Student: The target resembles a (di)nucleoside polyphosphate hydrolase from Planctomycetia. Its site is mostly helical, with nonpolar side chains flanked by basic ones.

The target sequence is: MLDWIKVAGKLAYDRPTRERLLGYRPVVICLIQSLERDAFLFVQPAAGRGAWMPPQEGIPPNASVEEATSQCLNVELGVSRNQMHFRRSVWLGRKAIPERQGSRDVEFSIRPMQGKAYYGSLSKVAEDTLITCNPAEVSGHEWMSMAEIRDRMTGNSDRKRELLRVLFAKLVQMEL

The starting design, a 64-residue minibinder, is: MDDDDADDDDDRIIQRGLIRLIRWLEKDAPDLSDKTKLEIVKIFYHILVEALDLIQSIFSRRRQ

Backbone model:
Amino acid sequence: MLDWIKVAGKLAYDRPTRERLLGYRPVVICLIQSLERDAFLFVQPAAGRGAWMPPQEGIPPNASVEEATSQCLNVELGVSRNQMHFRRSVWLGRKAIPERQGSRDVEFSIRPMQGKAYYGSLSKVAEDTLITCNPAEVSGHEWMSMAEIRDRMTGNSDRKRELLRVLFAKLVQMEL
Amino acid sequence: MDDDDADDDDDRIIQRGLIRLIRWLEKDAPDLSDKTKLEIVKIFYHILVEALDLIQSIFSRRRQ
Repeated sequence: MLDWIKVAGKLAYDRPTRERLLGYRPVVICLIQSLERDAFLFVQPAAGRGAWMPPQEGIPPNASVEEATSQCLNVELGVSRNQMHFRRSVWLGRKAIPERQGSRDVEFSIRPMQGKAYYGSLSKVAEDTLITCNPAEVSGHEWMSMAEIRDRMTGNSDRKRELLRVLFAKLVQMEL
Repeated sequence: MDDDDADDDDDRIIQRGLIRLIRWLEKDAPDLSDKTKLEIVKIFYHILVEALDLIQSIFSRRRQ
């Protein structure tokens, strides 16, 4: 039998669950920092000529941001849980996306899909870790210094540049 | 993006409001079914978010 207190408590304490109720799909943008230096792992999406960005993953129902981060690194990059060191996550904001119907189910939603609810996470990984990209998701990967990131982001859209600036400011207190 | 502090305050208000409602439903509404209690929590959350959005709209206007 459904325990209403456990379900209601999750709504009270778990923001991704609350965002789903309003019709926002939770997603996490996974910032992966080198254990050795101020360098970060960036990927290029397999589809199209996408900009270099940190990997991104939807947060499944009943998964934490940490669990979704671990799954992202494992599925997209072949990084196992014992090779990653989760540090923290932050709320980044909602983005309204008037998307088509037929999107993923939104558990406990009382509205049609409204957009996405973005979280950022920070994990650390040794640079010598074997990265095995999932070719269905990722066409390339590269450890980038801050200077390299700043240079590469000149080719990003304004939206992606702003997202990167907020991500770095909130997670690692660095100005991009 | 300098709305981070306002968003954290809203989250705290929502959490506290939901916790208070849950405690009231547990103690003071024993005749309501578990399904009804959960639906009340969901509806209250939606109403609270809309109220806070309105308040923040007014608050943002003051900052302009």

How are swaps judged?

Tutor: Structures and outcomes alike are computed rather than measured, with each effect drawn from a comparison of predicted interfaces. Every candidate is built on the incumbent, the best design so far, and ranked against it.

Student: What does L38H, in the binder's second helix, do?

Tutor: It ranks worse. Binder L38 rests against target V7 and A8, whereas the histidine version cannot be placed reliably. A polar ring probably suits that small greasy patch poorly.

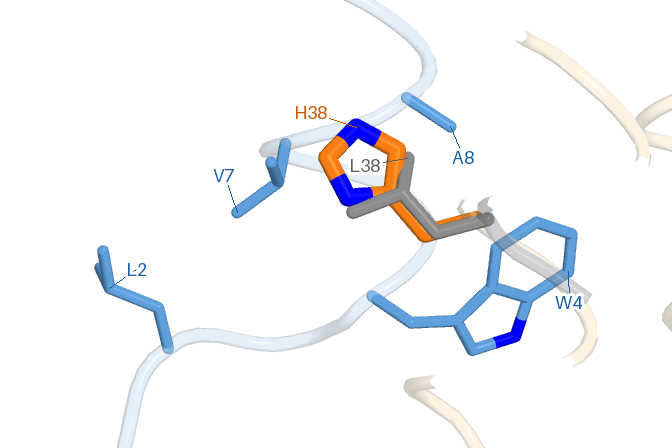
L38H beside target W4, V7 and A8, with the old side chain gray, the new one orange and target residues blue. Here and below, any dashes link polar atoms that lie close in one sampled model; the text counts only contacts that most of the models share.

Student: And D34I, a turn earlier?

Tutor: That ranks worse too. Binder D34 lies against target W4, and with isoleucine the binding arrangement becomes uncertain. A hydrophobic neighbor might seem natural for tryptophan, so the contacts leave this unexplained.

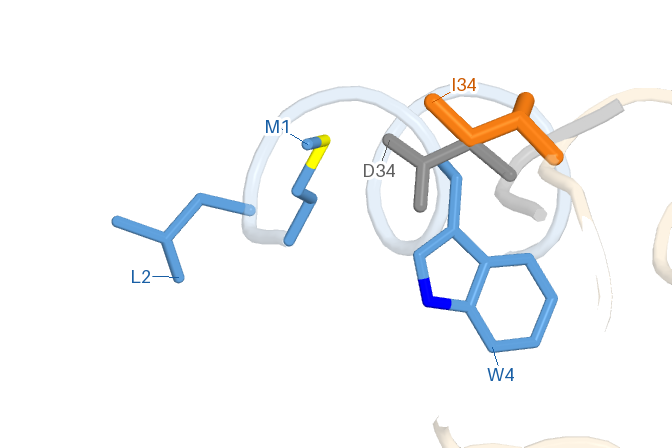
D34I near target M1, L2 and W4.

Student: How about Y45D, in the same helix?

Tutor: It ranks far worse. Binder Y45 nestles among target R18, L21 and L22 and hydrogen-bonds to the R18 backbone. Aspartate gives no dependable complex, plausibly because it removes a broad ring and puts charge beside leucines.

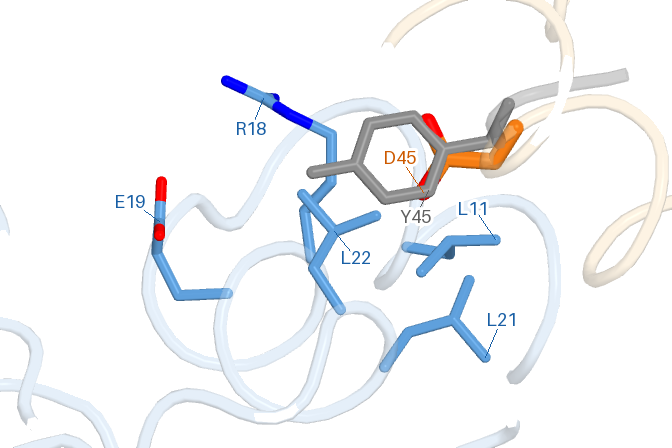
Y45D among target R18, L21 and L22.

Student: What about D34E with Y45R?

Tutor: Far worse again. The old side chains meet target W4 and the R18, L21 and L22 cluster, while the new ones have no trustworthy placement. Arginine may be a poor substitute for an aromatic ring, though neither swap is isolated.

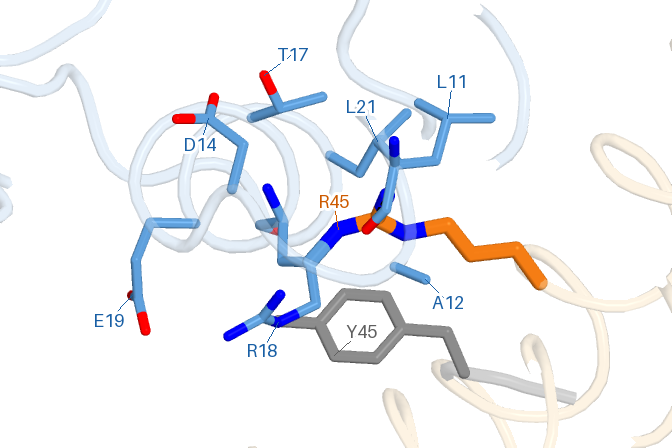
Y45R near target R18, E19 and L21.

Student: Suppose D34I comes with V41P?

Tutor: The pair ranks worse. Binder D34 and V41 touch target W4 and A8 respectively, and the candidate's docking is unresolved. Proline tends to disrupt helices, but D34I already ranks worse alone, so proline's share is unclear.

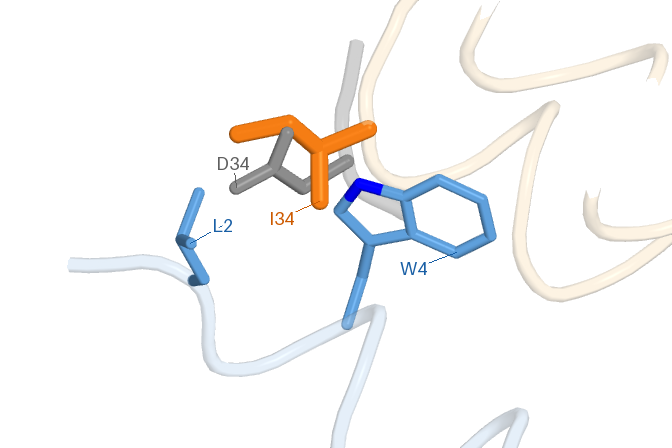
D34I beside target L2 and W4.

Student: How do I19M, L25Y and K42N fare together?

Tutor: They rank far worse. In the first helix, binder I19 meets target Y13 and binder L25 meets target W4; in the second, K42 leans on target L21. With all three changed, no convincing arrangement emerges, and the blame cannot be divided.

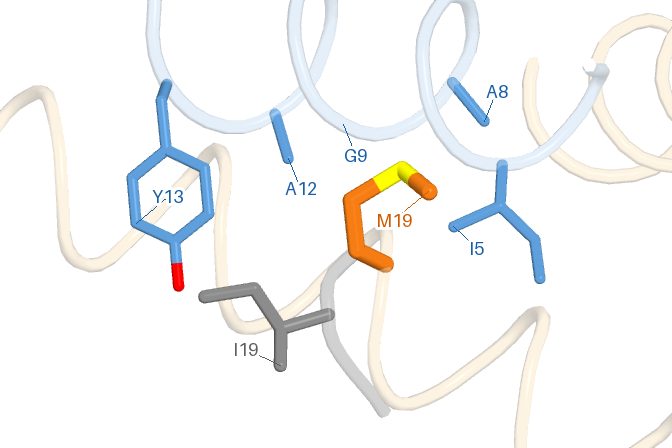
I19M near target A12 and Y13, with the variant laid onto the earlier design's pose.

Student: What happens with V49S, in the second helix?

Tutor: It ranks better and becomes the incumbent. Valine sits against target L22, whereas serine only grazes target L22 and R94. Meanwhile, binder H46 gains contact with target R111, and binder D53 forms a salt bridge to target R94. The smaller side chain may let its neighbors settle closer.

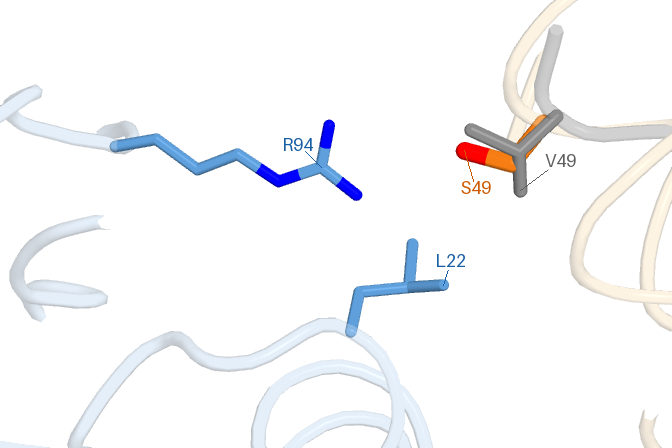
V49S beside target L22 and R94.

Student: And D34Y on that background?

Tutor: This candidate ranks worse. Tyrosine keeps the contact with target W4 and adds target M1, and binder E26 gains a hydrogen bond to that tryptophan. However, binder V41 loses target A8. Perhaps bulk at the edge disturbs the central fit.

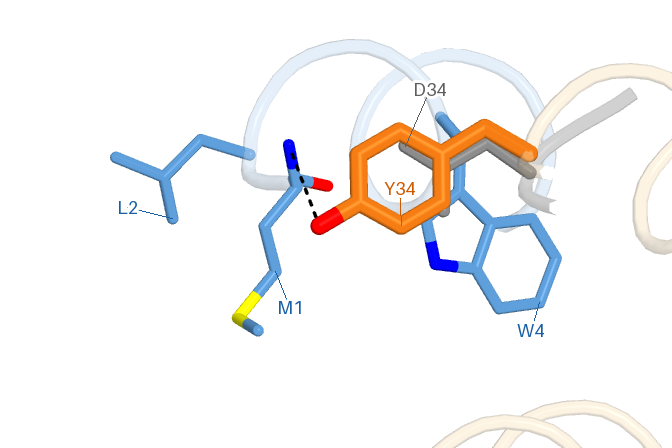
D34Y near target M1, L2 and W4.

Student: What about D4W and H46Y, one in each helix?

Tutor: Together they rank better, and both carry forward. Binder position 4 trades its salt bridge with target K170 for contacts with target L92, G93, K95 and V166. Binder Y46 meets target L22, I110 and R111 just as histidine does, while binder D53 loses its bridge to target R94. The larger ring at 46 may fill that spot more fully, but either swap could be responsible.

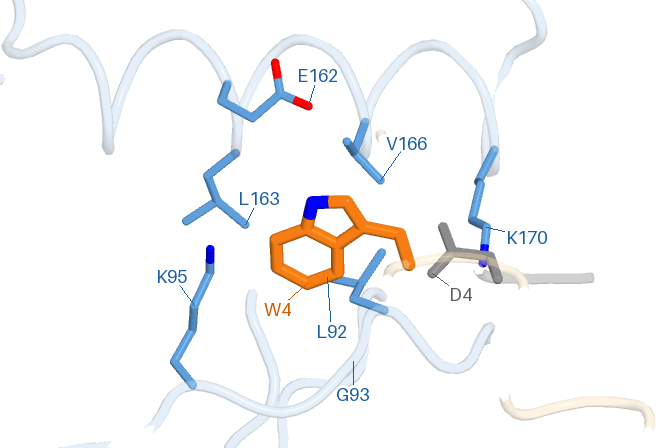
D4W near target L92, G93, K95, V166 and K170.

Student: How do D11Q and E26Q, both in the first helix, compare?

Tutor: They rank about the same, so the incumbent stays. Binder D11 forms salt bridges with target R15 and R18; glutamine still lies along R15 and hydrogen-bonds to R18, which may compensate. Binder position 26 touches target I5 either way.

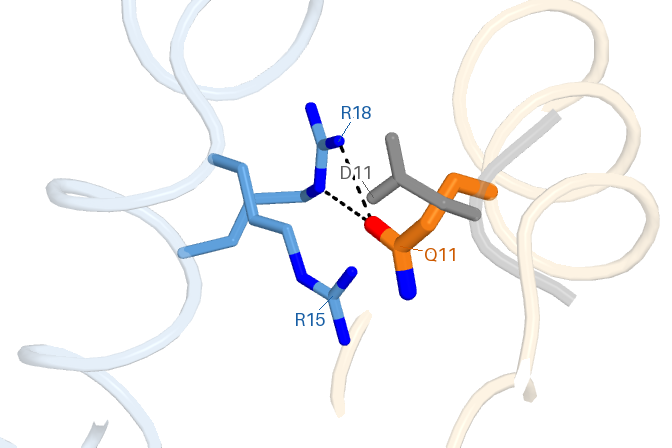
D11Q beside target R15 and R18.

Student: And D11Q with F59Y?

Tutor: The ranking is essentially unchanged, and neither is kept. Binder Q11 again replaces the salt bridges with a hydrogen bond, and position 59 has no lasting target contact with either ring. Binder D2 gains a bridge to target R159 and binder W4 reaches target E162, without evident benefit.

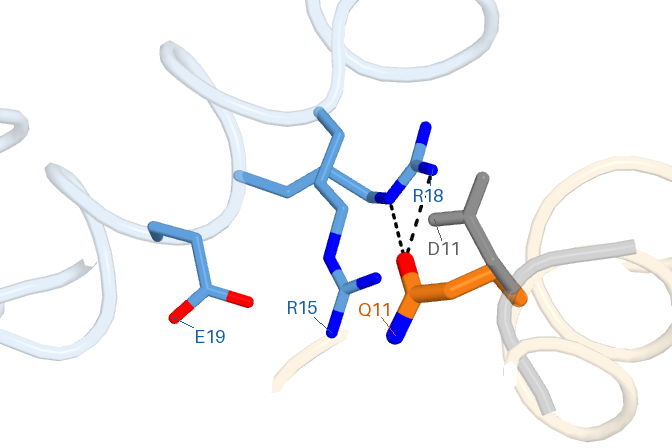
D11Q near target R15, R18 and E19.

Student: What comes of D34S with K42E?

Tutor: That combination ranks worse. The two positions still touch target W4 and L21 respectively, though the binder's own W4 loses target G93. Reversing the charge at 42 could matter, but the contacts offer no clear cause.

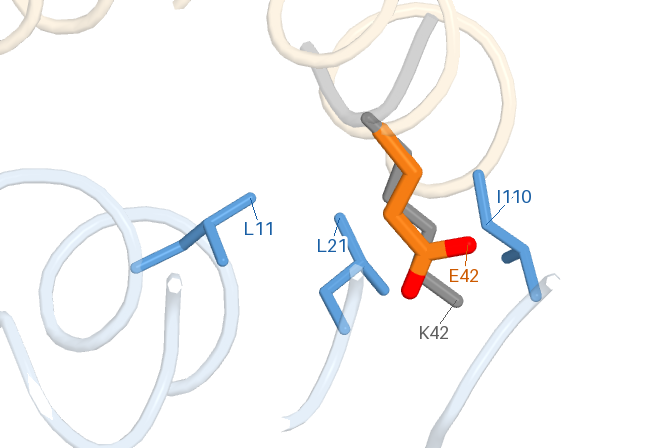
K42E near target L11, L21 and I110.

Student: What about W4D, D11Q and R62L in the binder?

Tutor: This trio ranks better and becomes the incumbent. Restored binder D4 gives up the tryptophan's contacts and regains the bridge to target K170. Binder Q11 hydrogen-bonds to target R18 in place of the aspartate's bridges, and position 62 makes no stable target contact before or after. No swap earns sole credit, but the tryptophan looks dispensable.

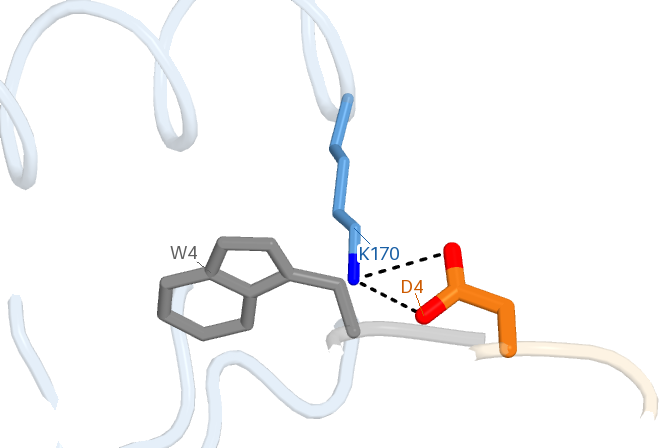
W4D beside target K170, with the old binder laid onto the new pose.

Student: How do L18D, D34V and K42Y do?

Tutor: They rank far worse. Binder L18 sits against target L11 and A12, while binder D34 and K42 meet target W4 and L21. The candidate has no reliable placement. Burying aspartate in a leucine's nonpolar spot is a likely cost, though the other swaps may contribute.

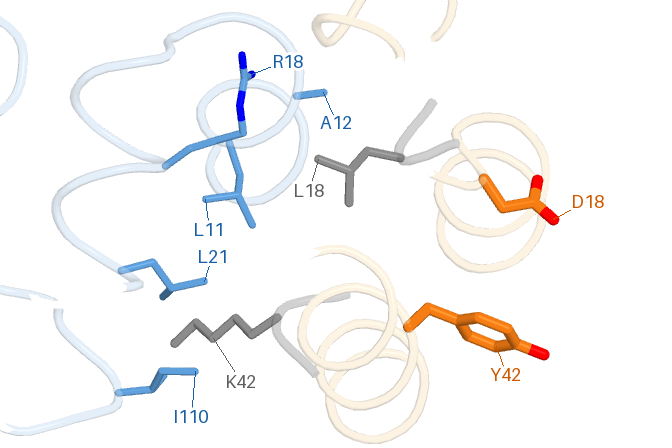
L18D and K42Y near target L11, A12, R18 and L21, with the variant laid onto the earlier design's pose.

Student: And E26Q alone?

Tutor: It ranks about level and is not adopted. Binder E26 touches target W4 and I5, while glutamine keeps only I5. The negative charge seems to matter little here.

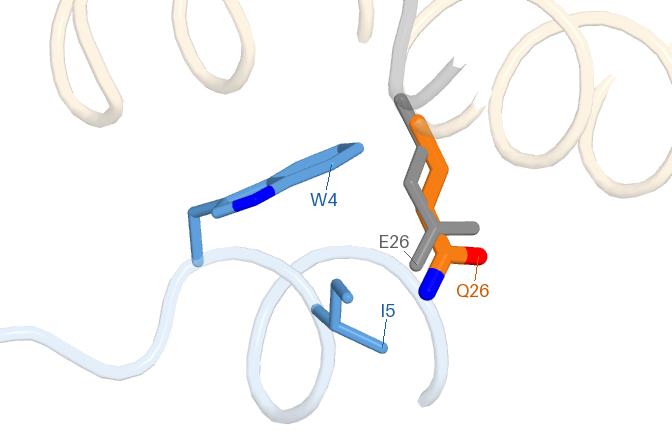
E26Q beside target W4 and I5.

Student: What about K42I with S60Q?

Tutor: These rank far worse. Binder I42 extends beyond target L21 to R18 and L22, while position 60 still lacks a consistent partner. Binder L18, V41 and Y45 gain contacts with target R18, W4 and E19 respectively. Yet the first helix loses the D4 bridge to target K170, the Q15 hydrogen bond to target A12 and the I19 contact with target Y13. That suggests the binder shifts at this helix's expense, though neither swap is tested alone.

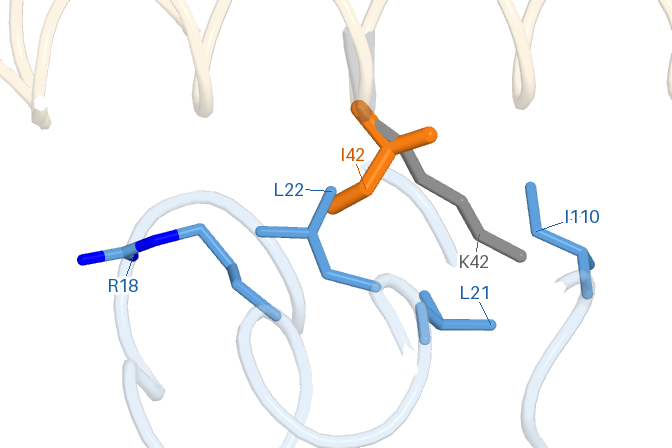
K42I near target R18, L21 and L22, with the old binder laid onto the new pose.

Student: Which design is best overall?

Tutor: The one carrying D11Q, H46Y, V49S and R62L. It ranks far better than the start, and its interface is predicted with confidence.

Its sequence is: MDDDDADDDDQRIIQRGLIRLIRWLEKDAPDLSDKTKLEIVKIFYYILSEALDLIQSIFSRLRQ

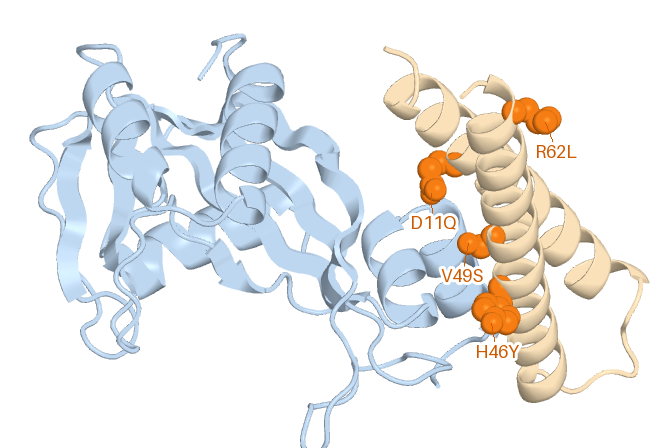
The final complex, with the target pale blue, the binder pale orange and side chains that differ from the start as orange spheres.

Student: So what does this target want from a binder?

Tutor: The predictions favor two helices covering its nonpolar surface. Hydrophobic binder L18, I19, I22, L25, L38 and V41 cover target W4, V7, A8, L11, A12 and Y13. Binder Y45 lays an aromatic ring against target R18, L21 and L22, and binder Y46 extends the patch to target I110 and R111. At binder position 49, small, polar serine is preferred to valine.

Polar partners ring that core. Binder D4, D7 and E50 pair with target K170, R15 and R111 respectively, while binder Q11 and Q15 hydrogen-bond to target R18 and the A12 backbone. Binder positions 11 and 26 tolerate either an acid or glutamine.

The predictions disfavor histidine at binder position 38 and charge at 45 and, less certainly, aspartate at 18 and proline at 41. They also favor keeping binder D34 and K42, since every candidate changing either ranks worse, although K42 is never changed alone.